Mutating a minibinder against a bacterial HAD family hydrolase

The target was a bacterial HAD family hydrolase: MDRLSALPSTLCFDLGSTIWDDRPALELQWGFLVEILASYGIDTSLEQIREMANEVIRSFAPTLTRVIVWQMTGRDEGKYRSIIREMVERMLPILDDPDQFRRLNPLLPGAHETLAELAGRHRLAVISNNFASADRWMEYHGIYDYFEHISMSGAHRLHKPDPRLFIVTLEALGVEAADAAMIGDRLDNDIWPANRLGMTTVRILQGHYAVQQSRYHVDEPDACIDSLPELLQLGRR

The starting design was an 81-residue minibinder: METLIEKLERIQREAFGDEELAKEFFKEVLEYVKENKDSFSEEDKELAKDMVYEQLADIIEAFIVDKELVNIMVEVYKILS

This is the structural model for those sequences.
Amino acid sequence: MDRLSALPSTLCFDLGSTIWDDRPALELQWGFLVEILASYGIDTSLEQIREMANEVIRSFAPTLTRVIVWQMTGRDEGKYRSIIREMVERMLPILDDPDQFRRLNPLLPGAHETLAELAGRHRLAVISNNFASADRWMEYHGIYDYFEHISMSGAHRLHKPDPRLFIVTLEALGVEAADAAMIGDRLDNDIWPANRLGMTTVRILQGHYAVQQSRYHVDEPDACIDSLPELLQLGRR
Amino acid sequence: METLIEKLERIQREAFGDEELAKEFFKEVLEYVKENKDSFSEEDKELAKDMVYEQLADIIEAFIVDKELVNIMVEVYKILS
């Protein structure tokens, strides 16, 4: 439940499942996985893949789709490697489509309008486990200019949940952790490290990681929201 | 001199996530495999192909990827095939 009466002056955001919807891209890959697994005699469905994904996510496993493939092949290394190769081959032609990112990673509803309003009242930053070039896709979505600073893990060679990615971001902004918030979907990558540093934490219940459940007080967020527009209500009296 | 496998391991360790650096390293790998493909054992070629595809799988899952990097990696894979 929401424990906040106001947001601090600086807001740091994750990207996937926080600002844009990465479910269509992931579920496209899972659709190919269903077909590929069938060719190995493993009968499944997209719904069953989603259920296994929930179990993997609740276990805080280090990866999602790779763990699903590993488990569904019965930990058979040869099948695992062949299936990963086949998934890559199915995806390569899709990457040639210049518009694929927009179709497969659209902005979450209300994201653009919410960021525009927040930028008028707060300093905005990104903290994302992503490739160094991901800011190109922020430009593509028309949201790049709202952010004063962008910390991509690939550019820093630091990855969430390592708190050093958060620290370098706060230092670049010249703000104390107590004057900043982290908004993200994952308890392990976003909430836990920000809590450790004394940042305000807001969990957004979007995407596949919404099924994660807090196991200890150290990964409990200060507030939970279902959508970005709800951030505007936290700052209103 | 680094073997093919050692070159690929170094990329994963030092350049993964940094597309510009990864492109530099994979361009070197591409030249290396073009010049030496007939001298690799089948075992090394299969292992290298698996390593390239593991790295491609990580990149593709994100959908946020430099097309030049992906094309270089696919070309390395094709030469080793």

The site combined a hydrophobic helical surface (target Val88, Met91, Leu92 and Leu95), the positive charges of target Arg66, Arg81 and Arg85, and a loop carrying target Phe131. The binder met it mainly through helix 3 and the loop after it. Every structure and outcome here reflects a computed view of the interface, not a lab result. All mutations were in the binder.

Trial 1 was A57D+V65W. Binder Ala57 grazed target Arg66, Ile84 and Val88, while binder Val65 made a backbone hydrogen bond to target Arg136. With these mutations, the binder was predicted to bind far less tightly. No reliable pose emerged, but a charge beside hydrophobic residues or a bulky ring in the loop could have been responsible.

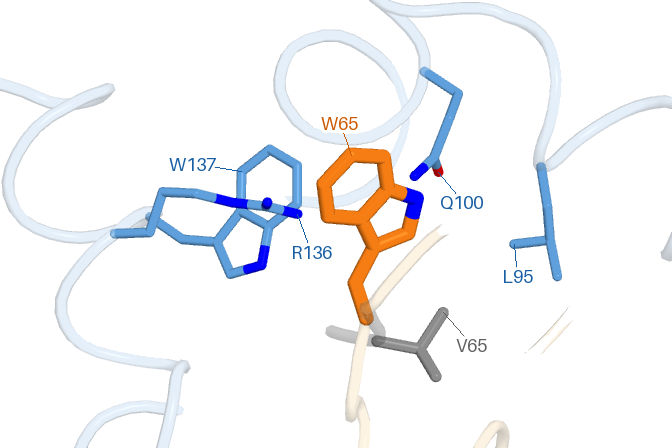
V65W overlaid on the earlier pose, with the old side chain gray, the new one orange, and target residues including Leu95, Arg136 and Trp137 blue. In every panel, a dashed line is a polar contact in that particular model; the description keeps to bonds found in a majority of the models.

Trial 2, E54Y+D58K, replaced two helix 3 acids that formed salt bridges with target Arg66. Grafting the pair onto the starting design greatly loosened its predicted grip and left its placement uncertain. Removing both partners of the arginine and adding a like charge probably turned attraction into repulsion.

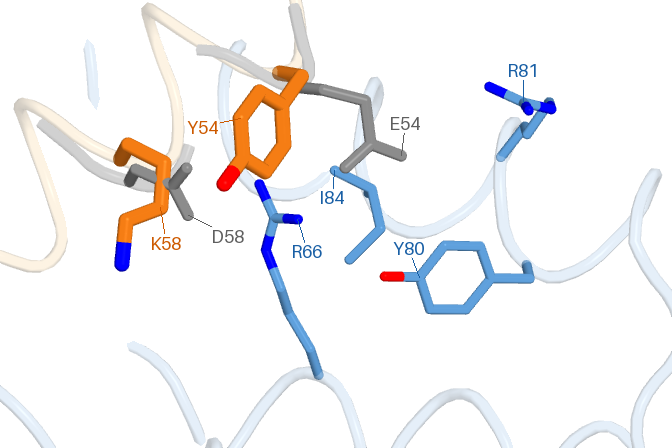
E54Y+D58K overlaid on the earlier pose, near target Arg66 and Tyr80.

Trial 3 was E14Y+D50E. Binder Glu14 made a backbone hydrogen bond to target Arg157, and binder Asp50 lay against target Arg81 while pairing with Arg85. Predicted binding trailed that of the starting design. There was no dependable pose to show whether the tyrosine or the longer acid was at fault.

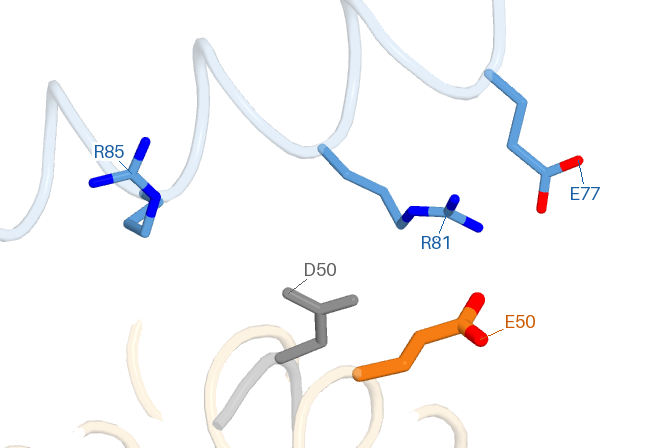
D50E beside target Glu77, Arg81 and Arg85.

Trial 4 was D18E+I60Q. Binder Asp18 only brushed target Gly154, whereas binder Ile60 rested on target Val88, Met91 and Leu95. The computed result was a large setback, with no settled pose. A polar amide on that hydrophobic surface seemed the likelier cause.

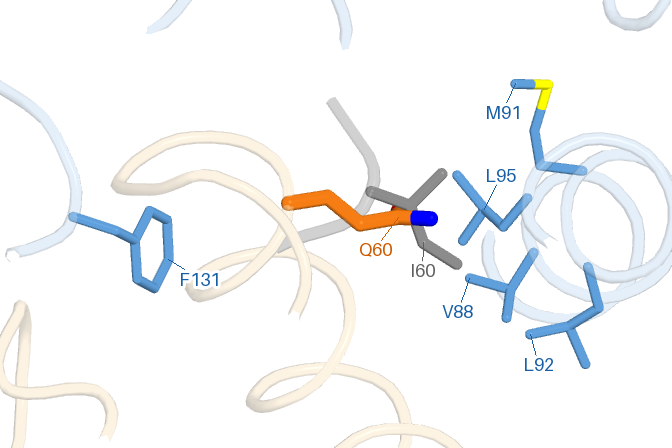
I60Q overlaid on the earlier pose, near target Val88, Met91 and Leu95.

Trial 5 was E19L+E46A. Binder Glu19, in helix 2, touched target Phe131 and hydrogen bonded to Ala132 and Ser133, while binder Glu46 hardly reached target Arg85. When the pair was introduced, the modelled complex was weaker. Its geometry was uncertain, but leucine's inability to form side-chain hydrogen bonds may have mattered.

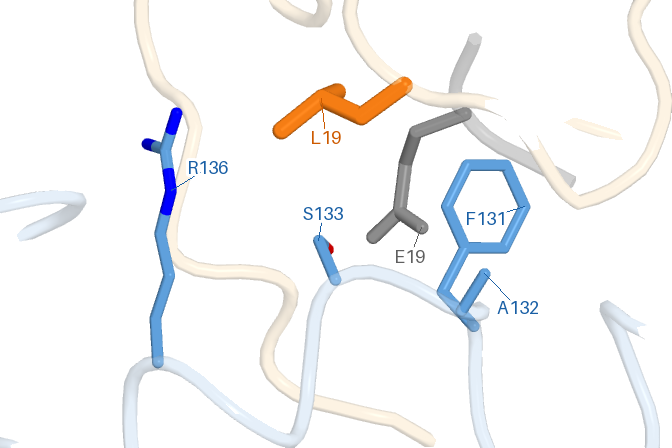
E19L beside target Phe131, Ala132 and Ser133.

Trial 6 was I60V+V70T. Binder Ile60 contacted target Val88, Met91 and Leu95, and binder Val70, in helix 4, grazed target Leu92. With these mutations, the binder was predicted to bind more tightly, and it became the best design so far. Val60 kept target Val88 and Met91, Thr70 settled against target Leu92, and binder Asp18 reached target Ala132. The smaller valine may have let the binder sit closer.

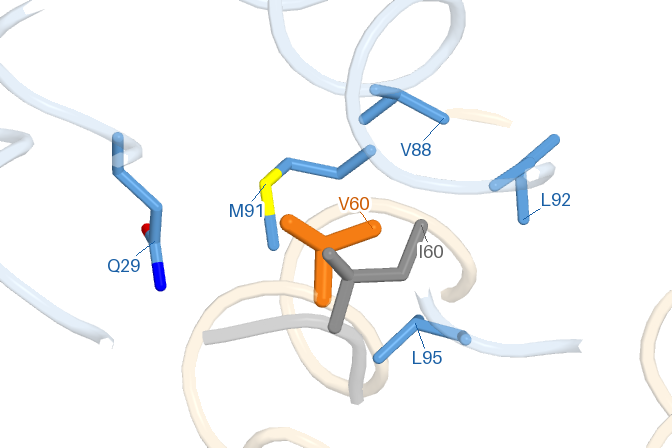
I60V among target Val88, Met91, Leu92 and Leu95.

Trial 7 was A57F+I64S. Binder Ala57 still scarcely reached target Arg66, Ile84 and Val88, and binder Ile64, in the loop, touched target Phe131. Adding the pair greatly improved the predicted grip, and both were carried forward. Phe57 lay against target Thr65, Arg66, Ile84, Met87 and Val88, while Ser64 kept the Phe131 contact. Binder Val60 gained target Leu92 and Leu95, and binder Phe63 gained a backbone hydrogen bond to target Trp137. The ring probably filled a pocket that alanine had left empty, though it was never tested alone.

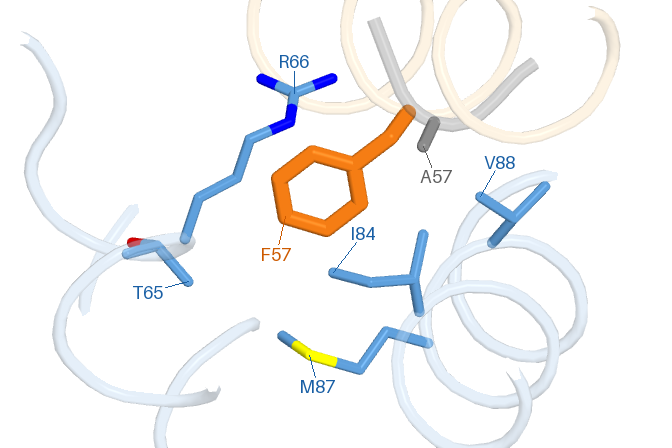
A57F among target Thr65, Arg66, Ile84, Met87 and Val88.

Trial 8 was G17P+E54K. Binder Gly17 shared a backbone hydrogen bond with target Ala132, and binder Glu54 bonded to target Arg66 and Tyr80. Predicted binding fell far behind the best design so far, without a reliable pose. Proline lacks a backbone NH and lysine would be expected to repel the arginine, so either could have hurt.

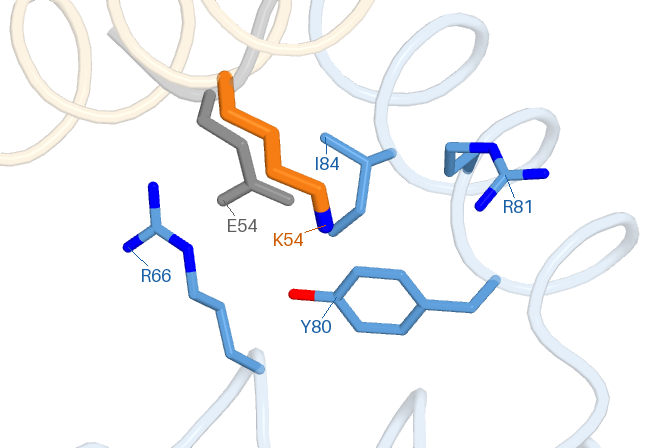
E54K overlaid on the earlier pose, near target Arg66 and Tyr80.

Trial 9 was V65F+T70S. Binder Val65 touched target Leu95 and Trp137 and bonded to Arg136, while binder Thr70 touched target Leu92. The prediction was a large setback. The binder shifted, neither new residue held a steady contact, and binder Lys67 lost its salt bridge to target Asp96. Phenylalanine may have been too large, or serine too small.

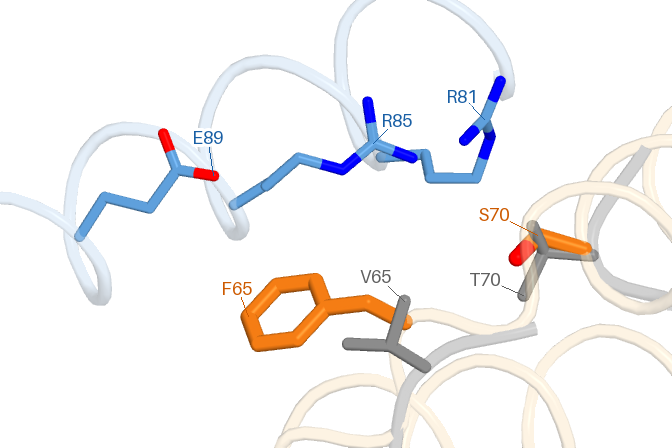
V65F+T70S with the earlier binder overlaid on the variant's pose, near target Arg81, Arg85 and Glu89.

Trial 10 was V60M+T70L. Binder Val60 sat on target Val88, Met91, Leu92 and Leu95, sharing Leu92 with binder Thr70. With both replaced, the modelled complex was much weaker. Met60 reached target Gln29 and Met87 but left Leu92 and Leu95, while Leu70 kept its contact. The larger side chains perhaps disturbed a close fit, although the contacts hardly explained so large a loss.

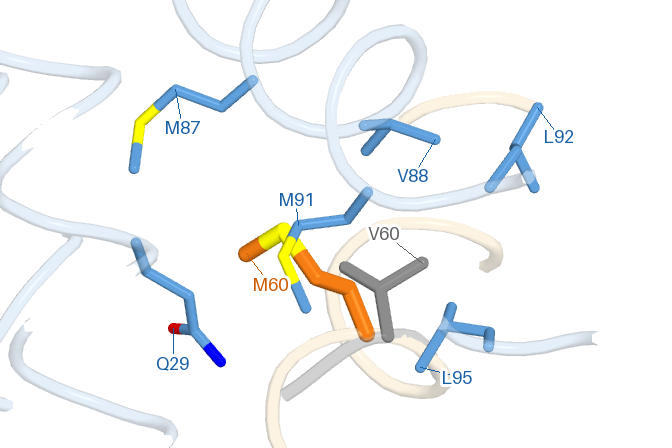
V60M among target Gln29, Met87, Val88 and Met91.

Trial 11 was A62L+Y77N. Binder Ala62 touched target Phe131, and binder Tyr77, in helix 4, leaned on target Arg85. The variant was predicted to bind about as tightly and was not kept. Leu62 stayed on target Phe131, while Asn77 made no lasting contact. Gains such as a salt bridge from binder Asp50 to target Arg85 may have offset the losses.

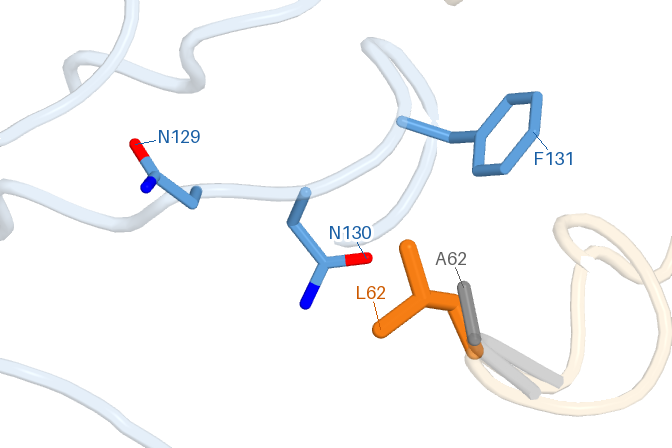
A62L beside target Asn129, Asn130 and Phe131.

Trial 12 was E54F+E61Y. Both binder glutamates formed salt bridges with target Arg66, and Glu54 also hydrogen bonded to target Tyr80. Grafting the pair onto the best design so far greatly loosened its predicted grip. No clear pose remained, and the rings presumably could not replace the charge pairing.

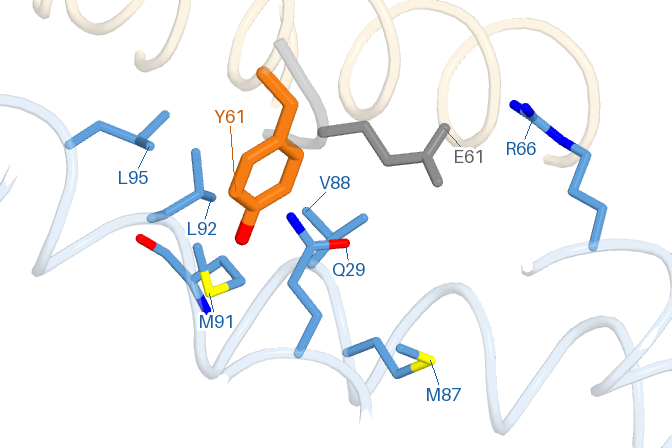
E61Y overlaid on the earlier pose, near target Gln29, Arg66 and Met87.

Trial 13 was E54L+L56I. Binder Glu54 engaged target Arg66 and Tyr80, and binder Leu56 rested on target Val88. Predicted binding trailed the best design so far by a wide margin, with the placement unresolved. Every replacement of Glu54 had fared badly, suggesting that its carboxylate mattered, although each came with a second mutation.

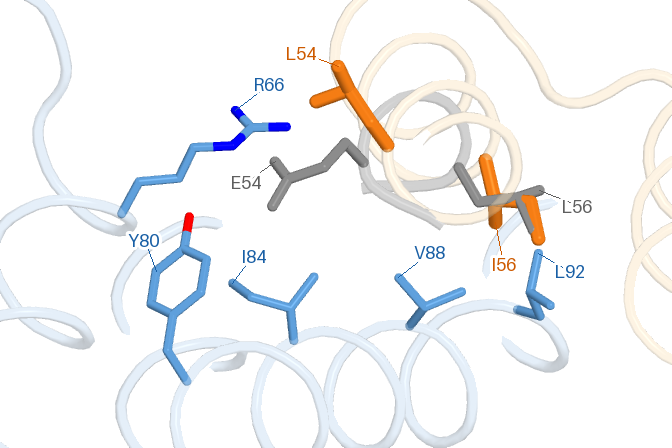
E54L+L56I overlaid on the earlier pose, near target Arg66, Tyr80 and Val88.

Trial 14 was Y77A+S81E. Binder Tyr77 lay against target Arg85, and the binder's terminal Ser81 had no regular partner. The computed result was an improvement, and both mutations were kept. Neither new residue steadily touched the target, but binder Glu46 and Asp50 gained salt bridges to target Arg85, despite binder Lys49 bringing a like charge close. Removing the ring may have freed the arginine, and the added acid may have suited this positive surface from a distance.

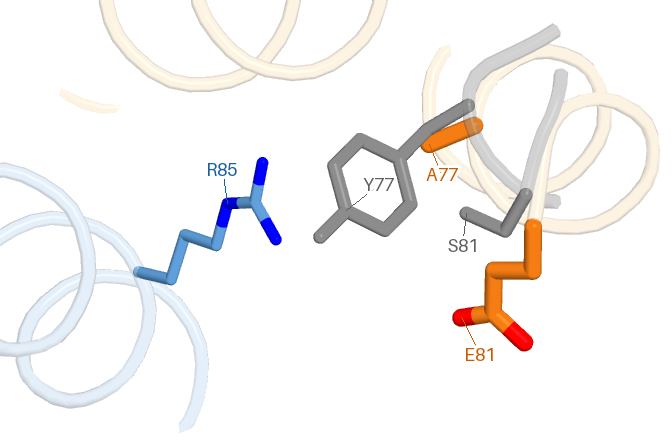
Y77A+S81E with target Arg85.

Trial 15 was F16Y+E46Y. Binder Phe16 touched target Phe131, and binder Glu46 now paired with target Arg85. When the tyrosines were introduced, the modelled complex was far weaker. The binder took a different pose, with Tyr16 out of steady contact and Tyr46 against target Phe60, Asp188, Trp192 and Tyr216. Losing the salt bridge or adding a hydroxyl at position 16 may have destabilized the original arrangement.

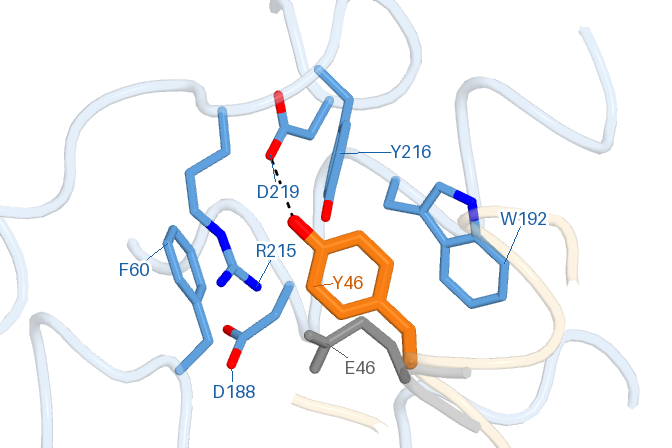
E46Y with the earlier binder overlaid on the variant's pose, near target Phe60, Trp192 and Tyr216.

Trial 16 was E19I+F57L. Binder Glu19 touched target Phe131 and hydrogen bonded to Ser133, while binder Phe57 occupied the pocket by target Ile84. With these mutations, the binder was predicted to bind less tightly. Ile19 lost target Ser133, and Leu57 no longer reached target Thr65 or Met87. Missing hydrogen bonds and a less filled pocket could both have contributed.

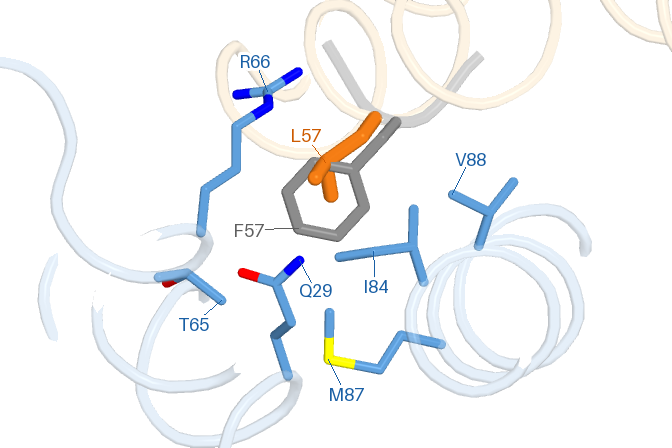
F57L among target Thr65, Arg66, Ile84, Met87 and Val88.

The best design overall came from trial 14, carried A57F+I60V+I64S+V70T+Y77A+S81E, and was predicted to bind far better than the start: METLIEKLERIQREAFGDEELAKEFFKEVLEYVKENKDSFSEEDKELAKDMVYEQLFDIVEAFSVDKELTNIMVEVAKILE

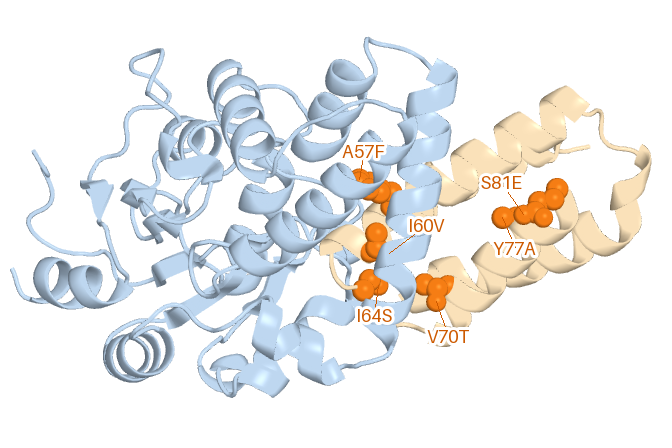
The final complex, with the target pale blue, the binder pale orange, and side chains that differ from the start as orange spheres.

The predictions favored a hydrophobic center sized to the site: phenylalanine at binder position 57 by target Ile84 and Met87, compact valines at binder positions 60 and 65 around target Leu95, and threonine at 70 on target Leu92. Binder Phe63, never mutated, also made broad hydrophobic contact. Around that center, they favored acids facing arginines, with binder Glu54 and Asp58 on target Arg66, and binder Glu46 and Asp50 on target Arg85. Binder Phe16, Gly17 and Glu19 held the target's Phe131 to Ser133 stretch, while binder position 77 needed no ring.

The changes to avoid were stripping the acids around target Arg66, putting a charge at binder position 57, a polar or longer side chain at 60, an aromatic at 65, or a hydrophobic residue at 19. Since mutations always came in pairs, each of these single-position preferences is an inference.